The target is Carbohydrate diacid regulator from Clostridium, and the binder is a nanobody numbered sequentially along the chain shown.

Target sequence (possibly one domain of the protein): MEVLSSELAKGIVDRTMGVVSHNINIMNEQGTIIASGDKSRIGNIHEGAIIALQRKSEFIVDENESEKLKGVLPGINLVIEFKNRVVGVIGVTGRPEEVSQYGKLIKSTAEMIIEQEHIIRGVRVE

Starting nanobody: DVQLQASGGGSVQAGGSLRLSCVASQNISSFDAMGWYRQVPGSQRERVALIVKSDTYYAGSVEGRFTISRDNAKNSIYLQMNNLKPEDSAVYYCRAYLRGSYWGQGTQVTVSS

The predicted pose of the binder on its target:
């Protein structure tokens, strides 16, 4: 059973974008965008997410690097954890200096939404 | 500091093949990822292929024609380029992710029609 479904990921994007004025992407364990404020990006492979997943930690794309690379936007990518397991990545588009202050809050919000969903469904991971 | 040396570029007619090599100065088994990028003068670099352990990812324009591979014993990655098209002409760069990101010097690929 998929912990971070496309439907749940869409809900996370909708709720977090209600708080911040930056685009939010949710990537699955394969680095594929499964939800985004920019719907044209859904289905695409996200390189930053793949690196974050490999490191099991955040990965930052700064403005200098994004300017050199076609189709790359600056931002911060944070792993989403559930029961001590990485289940996906949440990405916040924007200048890292601006969005890093929101990083832990956005990660925690996504994780709380996932936790709440699994409590409601009666699914337990022991 | 990681040093990367790319080679294998050259001139080929459309439909032909080339194999690029990239040798790293450090053990590549410890890298988070490696990949190939290409650049036409006046344009931004674009990702062609990425390898993370045994998982590979490709740009849509090269999928089915290009294959990225790695050889940990030789500290190398490769890009096998088949059925080359004129639009594949570019300077090709290898890239490595360790703590930071490192670029090799480019190798020119020219595909004539």
């Amino acid at each position: 059973m998929e912990v971070l479904s496309s439907e749940l990921a869409k809900g996370i994007v909708d709720r977090t974008m209600g708080v911040v004025s930056h685009n939010i992407n949710i990537m699955n364990e394969q680095g594929t965008i499964i939800a985004s404020g920019d719907k044209s990006r859904i289905g695409n492979i996200h390189e930053g997410a793949i690196i974050a997943l490999q490191r099991k930690s955040e990965f930052i794309v700064d403005e200098n690097e994004s300017e050199k690379l076609k189709g790359v936007l600056p931002g911060i990518n944070l792993v989403i954890e559930f029961k001590n397991r990485v289940v996906g990545v949440i990405g916040v588009t924007g200048r890292p200096e601006e969005v890093s202050q929101y990083g832990k809050l956005i990660k925690s919000t996504a994780e709380m939404i996932i936790e709440q969903e699994h409590i409601i469904r009666g699914v337990r991971v022991e | 500091d990681v040093q990367l040396q790319a080679s294998g570029g050259g001139s080929v007619q459309a439909g032909g093949s080339l194999r690029l090599s990239c040798v790293a100065s450090q053990n590549i088994s410890s890298f988070d990822a490696m990949g190939w990028y290409r650049q036409v003068p006046g344009s931004q670099r674009e990702r062609v292929a990425l390898i993370v352990k045994s998982d590979t990812y490709y740009a849509g324009s090269v999928e089915g024609r290009f294959t990225i591979s790695r050889d940990n014993a030789k500290n190398s990655i490769y890009l096998q380029m088949n059925n080359l098209k004129p639009e594949d002409s570019a300077v090709y760069y290898c890239r490595a992710y360790l703590r930071g990101s490192y670029w090799g010097q480019g190798t020119q690929v020219t595909v004539s029609s």

Nothing here was measured: the structures are modelled, and every effect described below comes from how a structure prediction model rates the interface.

The first candidate carries a single edit, Y97D, in CDR3 of the binder. Against the starting design, it is predicted to be strongly deleterious. Y97 hydrogen-bonds to the target's E47 and packs against E47, I51 and F59; with D97 the model no longer settles on a reliable pose. A likely reason is charge: aspartate swaps an aromatic ring for a negative group beside the target's own acidic E47. The starting design remains the working design.

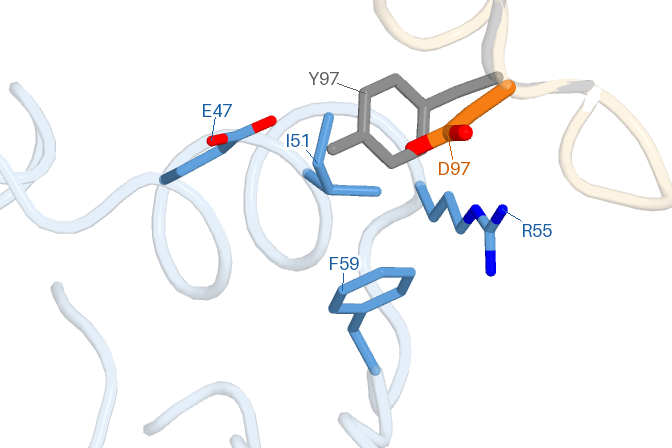
Close-up of Y97D laid onto the earlier design's pose, with the old side chain in gray, the new one in orange and target residues E47, I51, R55 and F59 in blue. Only one of the repeated predictions is pictured each time, with dashes for its possible hydrogen bonds; only those that persist from model to model count as bonds in the text.

Next come two CDR3 edits together, Y97F and R99K. Predicted binding is stronger than for the working design. F97 gives up the hydrogen bond to E47 but still packs on I51 and F59, while position 99 keeps its backbone hydrogen bond to the target's R55. Perhaps the less polar ring suits this greasy patch better than tyrosine does, though the pair was tried together and the credit can't be divided. Both edits are carried forward.

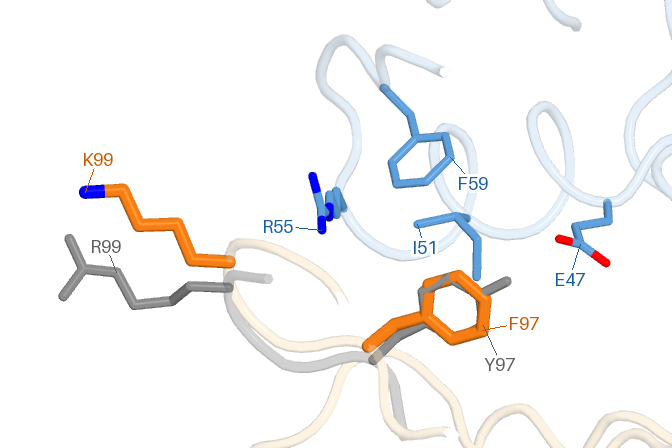
Close-up of Y97F and R99K with target residues E47, I51, R55 and F59.

F97L then tests the same CDR3 position with a nonpolar side chain that has no ring. The edit is computed to be highly unfavorable. F97 lies against I51 and F59 of the target, and with leucine there the predicted placement falls apart. Since leucine is also hydrophobic, the loss suggests that greasiness alone is not enough and that the aromatic ring matters. F97 stays in the working design.

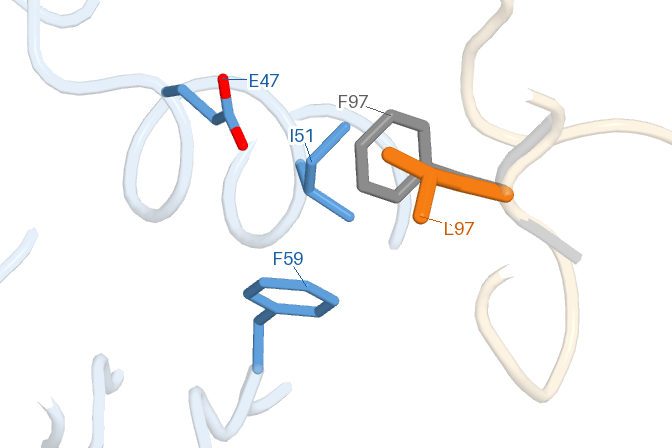
Close-up of F97L laid onto the earlier design's pose, with target residues E47, I51 and F59.

In CDR1, D32Y and A33S are made together. This pair is predicted to diminish binding severely relative to the working design. D32 forms a salt bridge with the target's R55 and packs on it, and A33 makes only a marginal contact with I51; the edited binder has no dependable pose. Losing the negative charge opposite R55 is one possible cause, but the two edits can't be separated. Neither is kept.

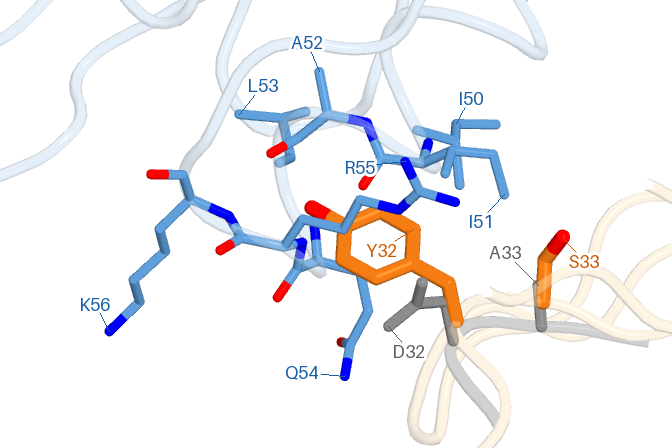
Close-up of D32Y and A33S laid onto the earlier design's pose, with target residues I50, I51, A52, L53, Q54, R55 and K56.

V52F in CDR2 and K99N in CDR3 make up the next candidate. Predicted binding is far weaker. In the working design, V52 packs on the target's I50 and Q54, and K99 uses its backbone to hydrogen-bond to R55. The model finds no trustworthy arrangement for the new pair. Phenylalanine is much bulkier than valine and may not fit, but K99N could equally be at fault. V52 and K99 stay.

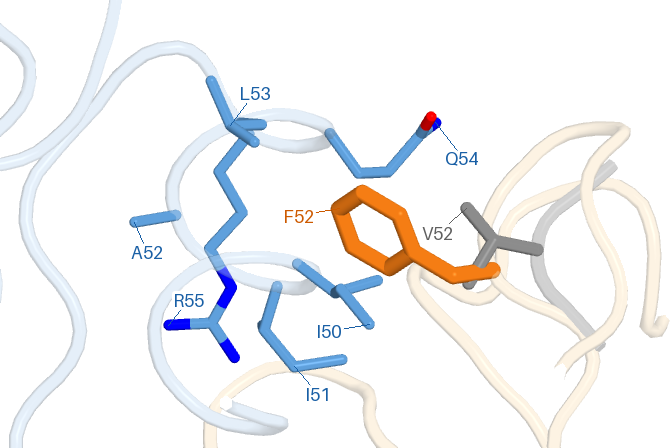
Close-up of V52F laid onto the earlier design's pose, with target residues I50, I51, A52, L53, Q54 and R55.

Another CDR3 pair is R95Y with S101T. It is predicted to be strongly deleterious. R95 bridges two acidic target residues, E47 and E65, whereas S101 only grazes E65. Tyrosine has no positive charge to offer those glutamates, which probably accounts for much of the loss, although S101T is not tested apart from it. The working design is unchanged.

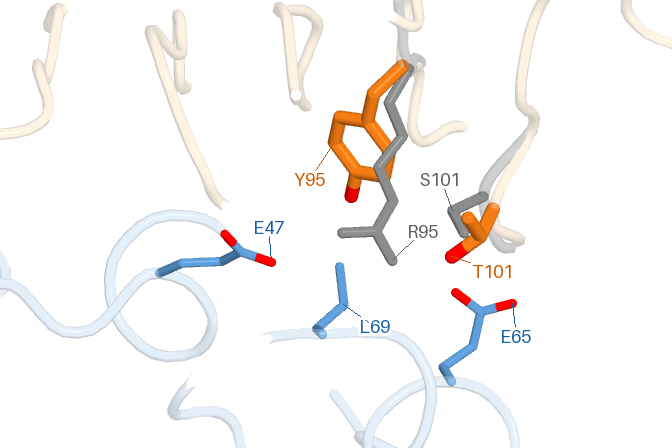
Close-up of R95Y and S101T laid onto the earlier design's pose, with target residues E47, E65 and L69.

A33D and L50F, in CDR1 and CDR2, are tried together. Against the working design, the combination is computed to be very unfavorable. A33 sits near the target's I51 with little contact, and L50 packs on I50. After the edits, no pose holds up. A charged aspartate close to isoleucine is a plausible problem, and the larger ring at position 50 may be another; the data don't say which dominates. Both edits are dropped.

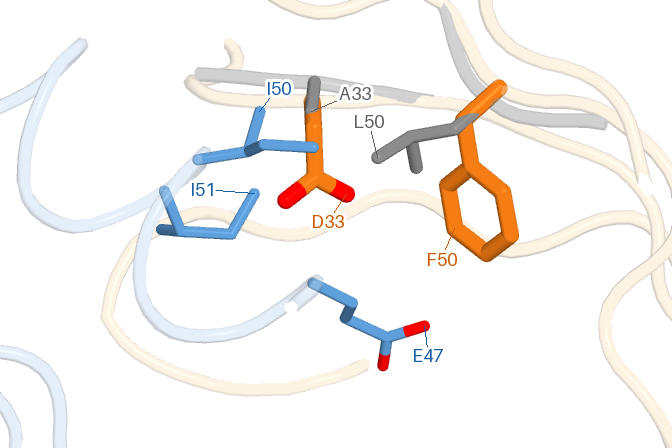
Close-up of L50F and A33D laid onto the earlier design's pose, with target residues E47, I50 and I51.

D32P returns to CDR1, this time as a single edit. It is predicted to boost binding. The salt bridge to R55 disappears, and P32 instead packs on the target's I50 and Q54. Nearby contacts shift too: A33 now packs on I50, Y37 on E47, and L50 moves from I50 to I45, while V52 lets go of Q54 and Y57 of I50. So the charge on D32 is evidently dispensable in the model, and a small nonpolar residue may suit I50 better. P32 joins the working design.

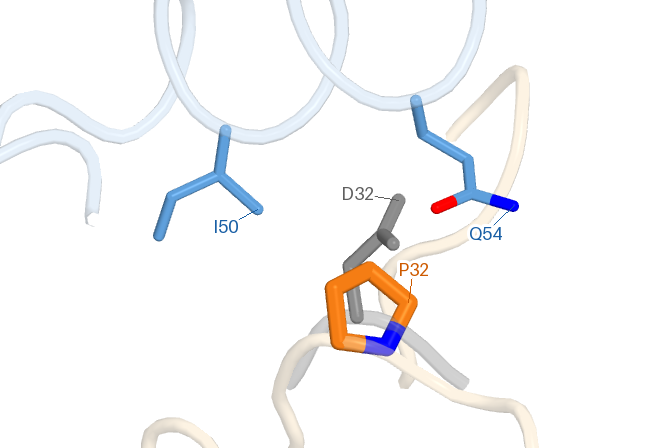
Close-up of D32P, with the old binder laid onto the new pose and target residues I50 and Q54.

P32T is paired with Y57P in CDR2. The outcome is a large predicted loss against the working design. P32 packs on I50 and Q54, and Y57 packs on I45; neither replacement ends up in a convincing pose. Threonine is more polar than proline, and proline at 57 removes an aromatic ring, so either could contribute. P32 and Y57 are retained.

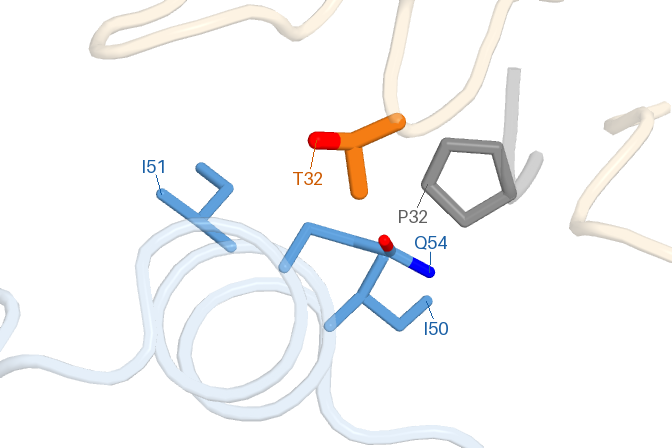
Close-up of P32T with target residues I50, I51 and Q54.

L98I and G100P alter two neighboring parts of CDR3. Together they are predicted to be strongly deleterious. L98 packs on the target's Q54, and G100 has slight contact with I51, but the edited loop gives no reliable pose. Leucine to isoleucine is a mild change, so the rigid proline in place of flexible glycine is the likelier culprit, though this candidate can't prove it. Neither edit is carried forward.

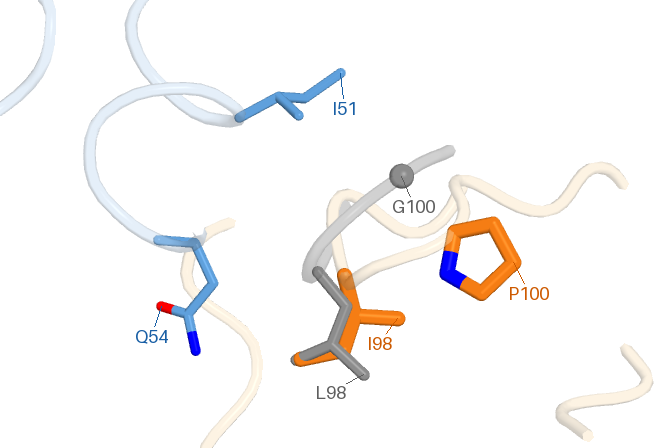
Close-up of L98I and G100P laid onto the earlier design's pose, with target residues I51 and Q54.

P32G and L98S combine an edit in CDR1 with one in CDR3. Predicted binding is stronger than in the working design. G32 gives up proline's packing on I50 and Q54 and makes a backbone hydrogen bond to Q54 instead; S98 touches I51 and Q54 only lightly, where L98 had packed on Q54. Having no side chain at 32 may leave room for that backbone bond, but the shares of the two edits are unknown. Both enter the working design.

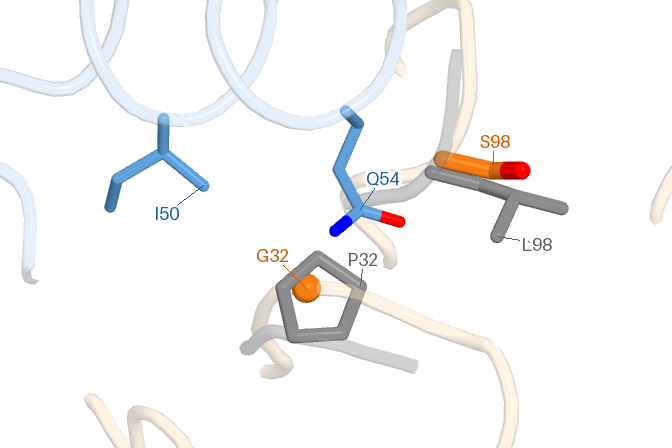
Close-up of P32G and L98S with target residues I50 and Q54.

D55T is a lone CDR2 edit. It is predicted to be neutral. D55 has no lasting contact with the target, and T55 gains only a faint one with Q30, so there is little for the edit to change. D55 stays.

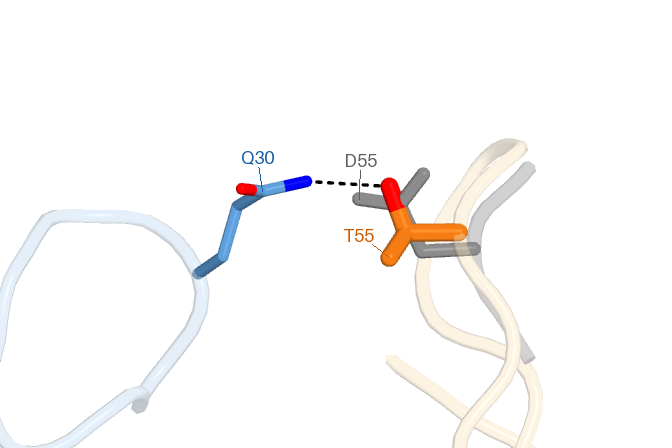
Close-up of D55T with target residue Q30.

F97Q puts a polar side chain at the CDR3 position where F97 now packs on E47, I50 and I51. The effect is computed to be highly unfavorable, with no stable placement predicted. An uncharged polar group probably makes a poor partner for two isoleucines. F97 is kept.

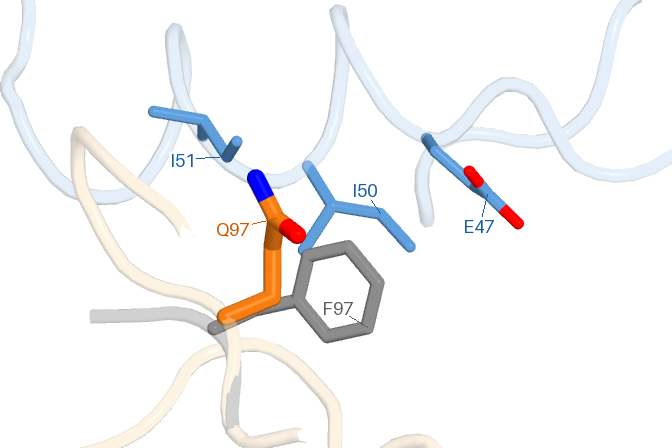
Close-up of F97Q laid onto the earlier design's pose, with target residues E47, I50 and I51.

R95K and F97V change two CDR3 residues at once. Predicted binding drops sharply, even though this time the model does give a usable pose. V97 still packs on E47, I50 and I51. K95 keeps the salt bridge to E47 and hydrogen-bonds to the backbone of K68, but loses the bridge to E65. Elsewhere K99 packs on Q54, while G32 loses its backbone bond to Q54, and Q44 loses both its bond to the backbone of E67 and its packing on K68. The missing E65 bridge may matter, but the pair hides each edit's share. R95 and F97 remain.

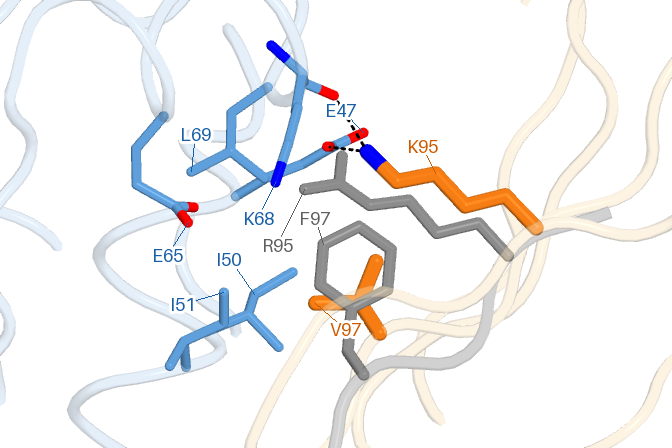
Close-up of F97V and R95K with target residues E47, I50, I51, E65, K68 and L69.

With Y57V in CDR2, predicted binding is about level with the working design. Y57 packs on the target's I45, and V57 does the same. A smaller nonpolar side chain seems able to cover that isoleucine, so the ring is not essential here. Y57 is left in place.

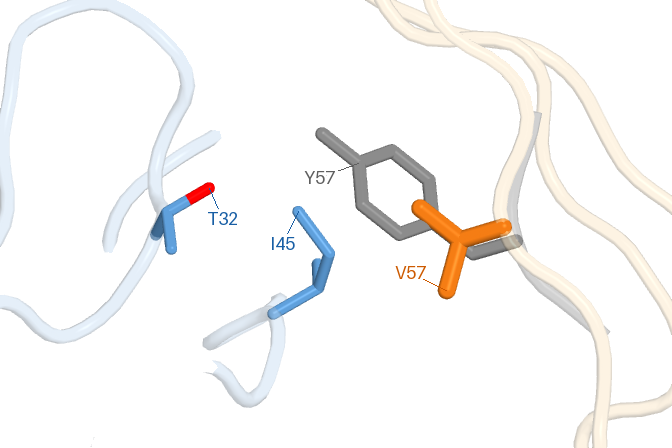
Close-up of Y57V with target residues T32 and I45.

S54D and D55T, side by side in CDR2, are predicted to make no real difference. Neither position has a steady contact with the target before or after. S30 of the binder picks up a backbone hydrogen bond to Q54, yet the overall prediction hardly moves. The working design stays as it is.

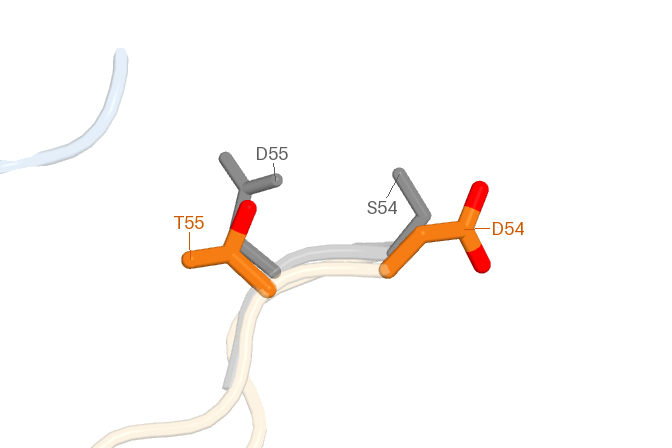
Close-up of D55T and S54D, with no target residue close enough to be drawn.

Y57N in CDR2 is joined by F97G in CDR3. The pair is predicted to be strongly deleterious. Y57 packs on I45 and F97 on E47, I50 and I51, and the edited binder has no credible pose. Glycine removes the whole side chain at 97, which is a probable cause, with Y57N possibly adding to it. Neither is adopted.

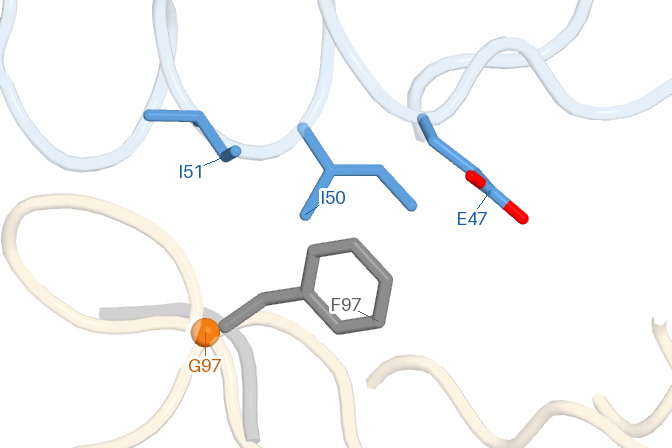
Close-up of F97G laid onto the earlier design's pose, with target residues E47, I50 and I51.

L50E and R95K span CDR2 and CDR3. Against the working design, they are computed to be very unfavorable. L50 packs on the target's I45, and R95 bridges E47 and E65; the edited version yields no firm pose. A negative charge against an isoleucine is a likely source of trouble, but R95K came along with it. L50 and R95 stay.

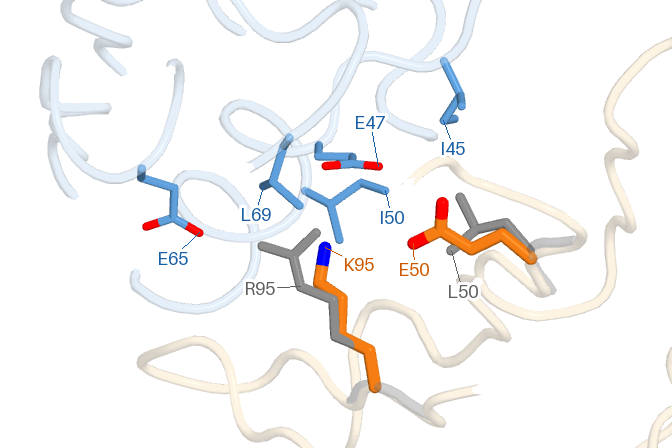
Close-up of R95K and L50E laid onto the earlier design's pose, with target residues I45, E47, I50, E65 and L69.

S98E and K99L are adjacent CDR3 edits. Predicted binding is much weaker. S98 lightly touches I51 and Q54, and K99 packs on R55; with both replaced, the pose can't be trusted. These contacts don't clearly explain so large a drop, nor which edit drives it. Neither is kept.

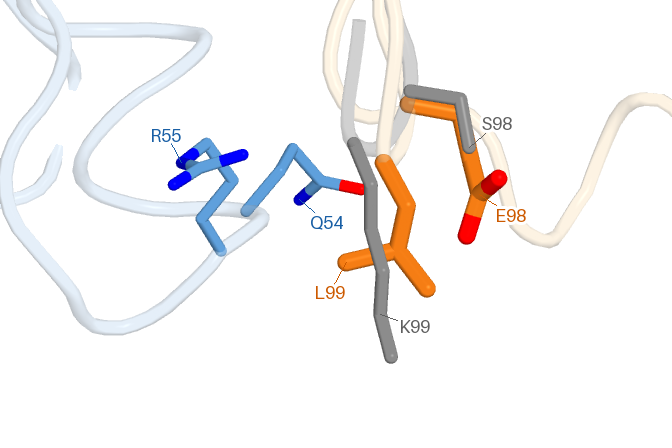
Close-up of K99L and S98E laid onto the earlier design's pose, with target residues Q54 and R55.

The overall best is therefore the working design carrying D32G, Y97F, L98S and R99K, and its predicted binding is far stronger than the starting design's.

Final nanobody: DVQLQASGGGSVQAGGSLRLSCVASQNISSFGAMGWYRQVPGSQRERVALIVKSDTYYAGSVEGRFTISRDNAKNSIYLQMNNLKPEDSAVYYCRAFSKGSYWGQGTQVTVSS

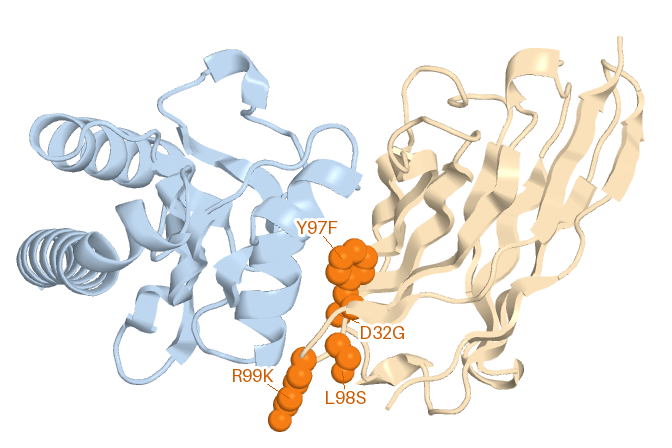
The whole final complex, with the target in pale blue, the binder in pale orange and the side chains that differ from the start shown as orange spheres.

What does this target want from a binder? The predictions favor a phenylalanine at 97, set against E47, I50 and I51. Leucine, glutamine and, in the starting design, aspartate all fail there as single edits, so avoid losing the ring. At 95, arginine bridging E47 and E65 looks valuable; tyrosine and lysine appear only in losing pairs, so the case for arginine is good but not isolated. Position 32 favors something small: proline helps on its own, and glycine does well alongside L98S, through a backbone bond to Q54. The original salt bridge to R55 proves unnecessary.

Around I45, nonpolar side chains fit best. Position 57 accepts tyrosine or valine, and leucine at 50 is the safe choice, since phenylalanine and glutamate there occur only in failed pairs. Serine at 98 and lysine at 99 belong to the best design, but their separate contributions are unresolved. Positions 54 and 55 have no steady contact and tolerate the changes tried. The framework residues Q44, R45, E46, R47 and W103 also line the interface, mostly along E67 to K70, with R47 reaching I45 and E47. They were never edited, so the cautious course is to leave them alone.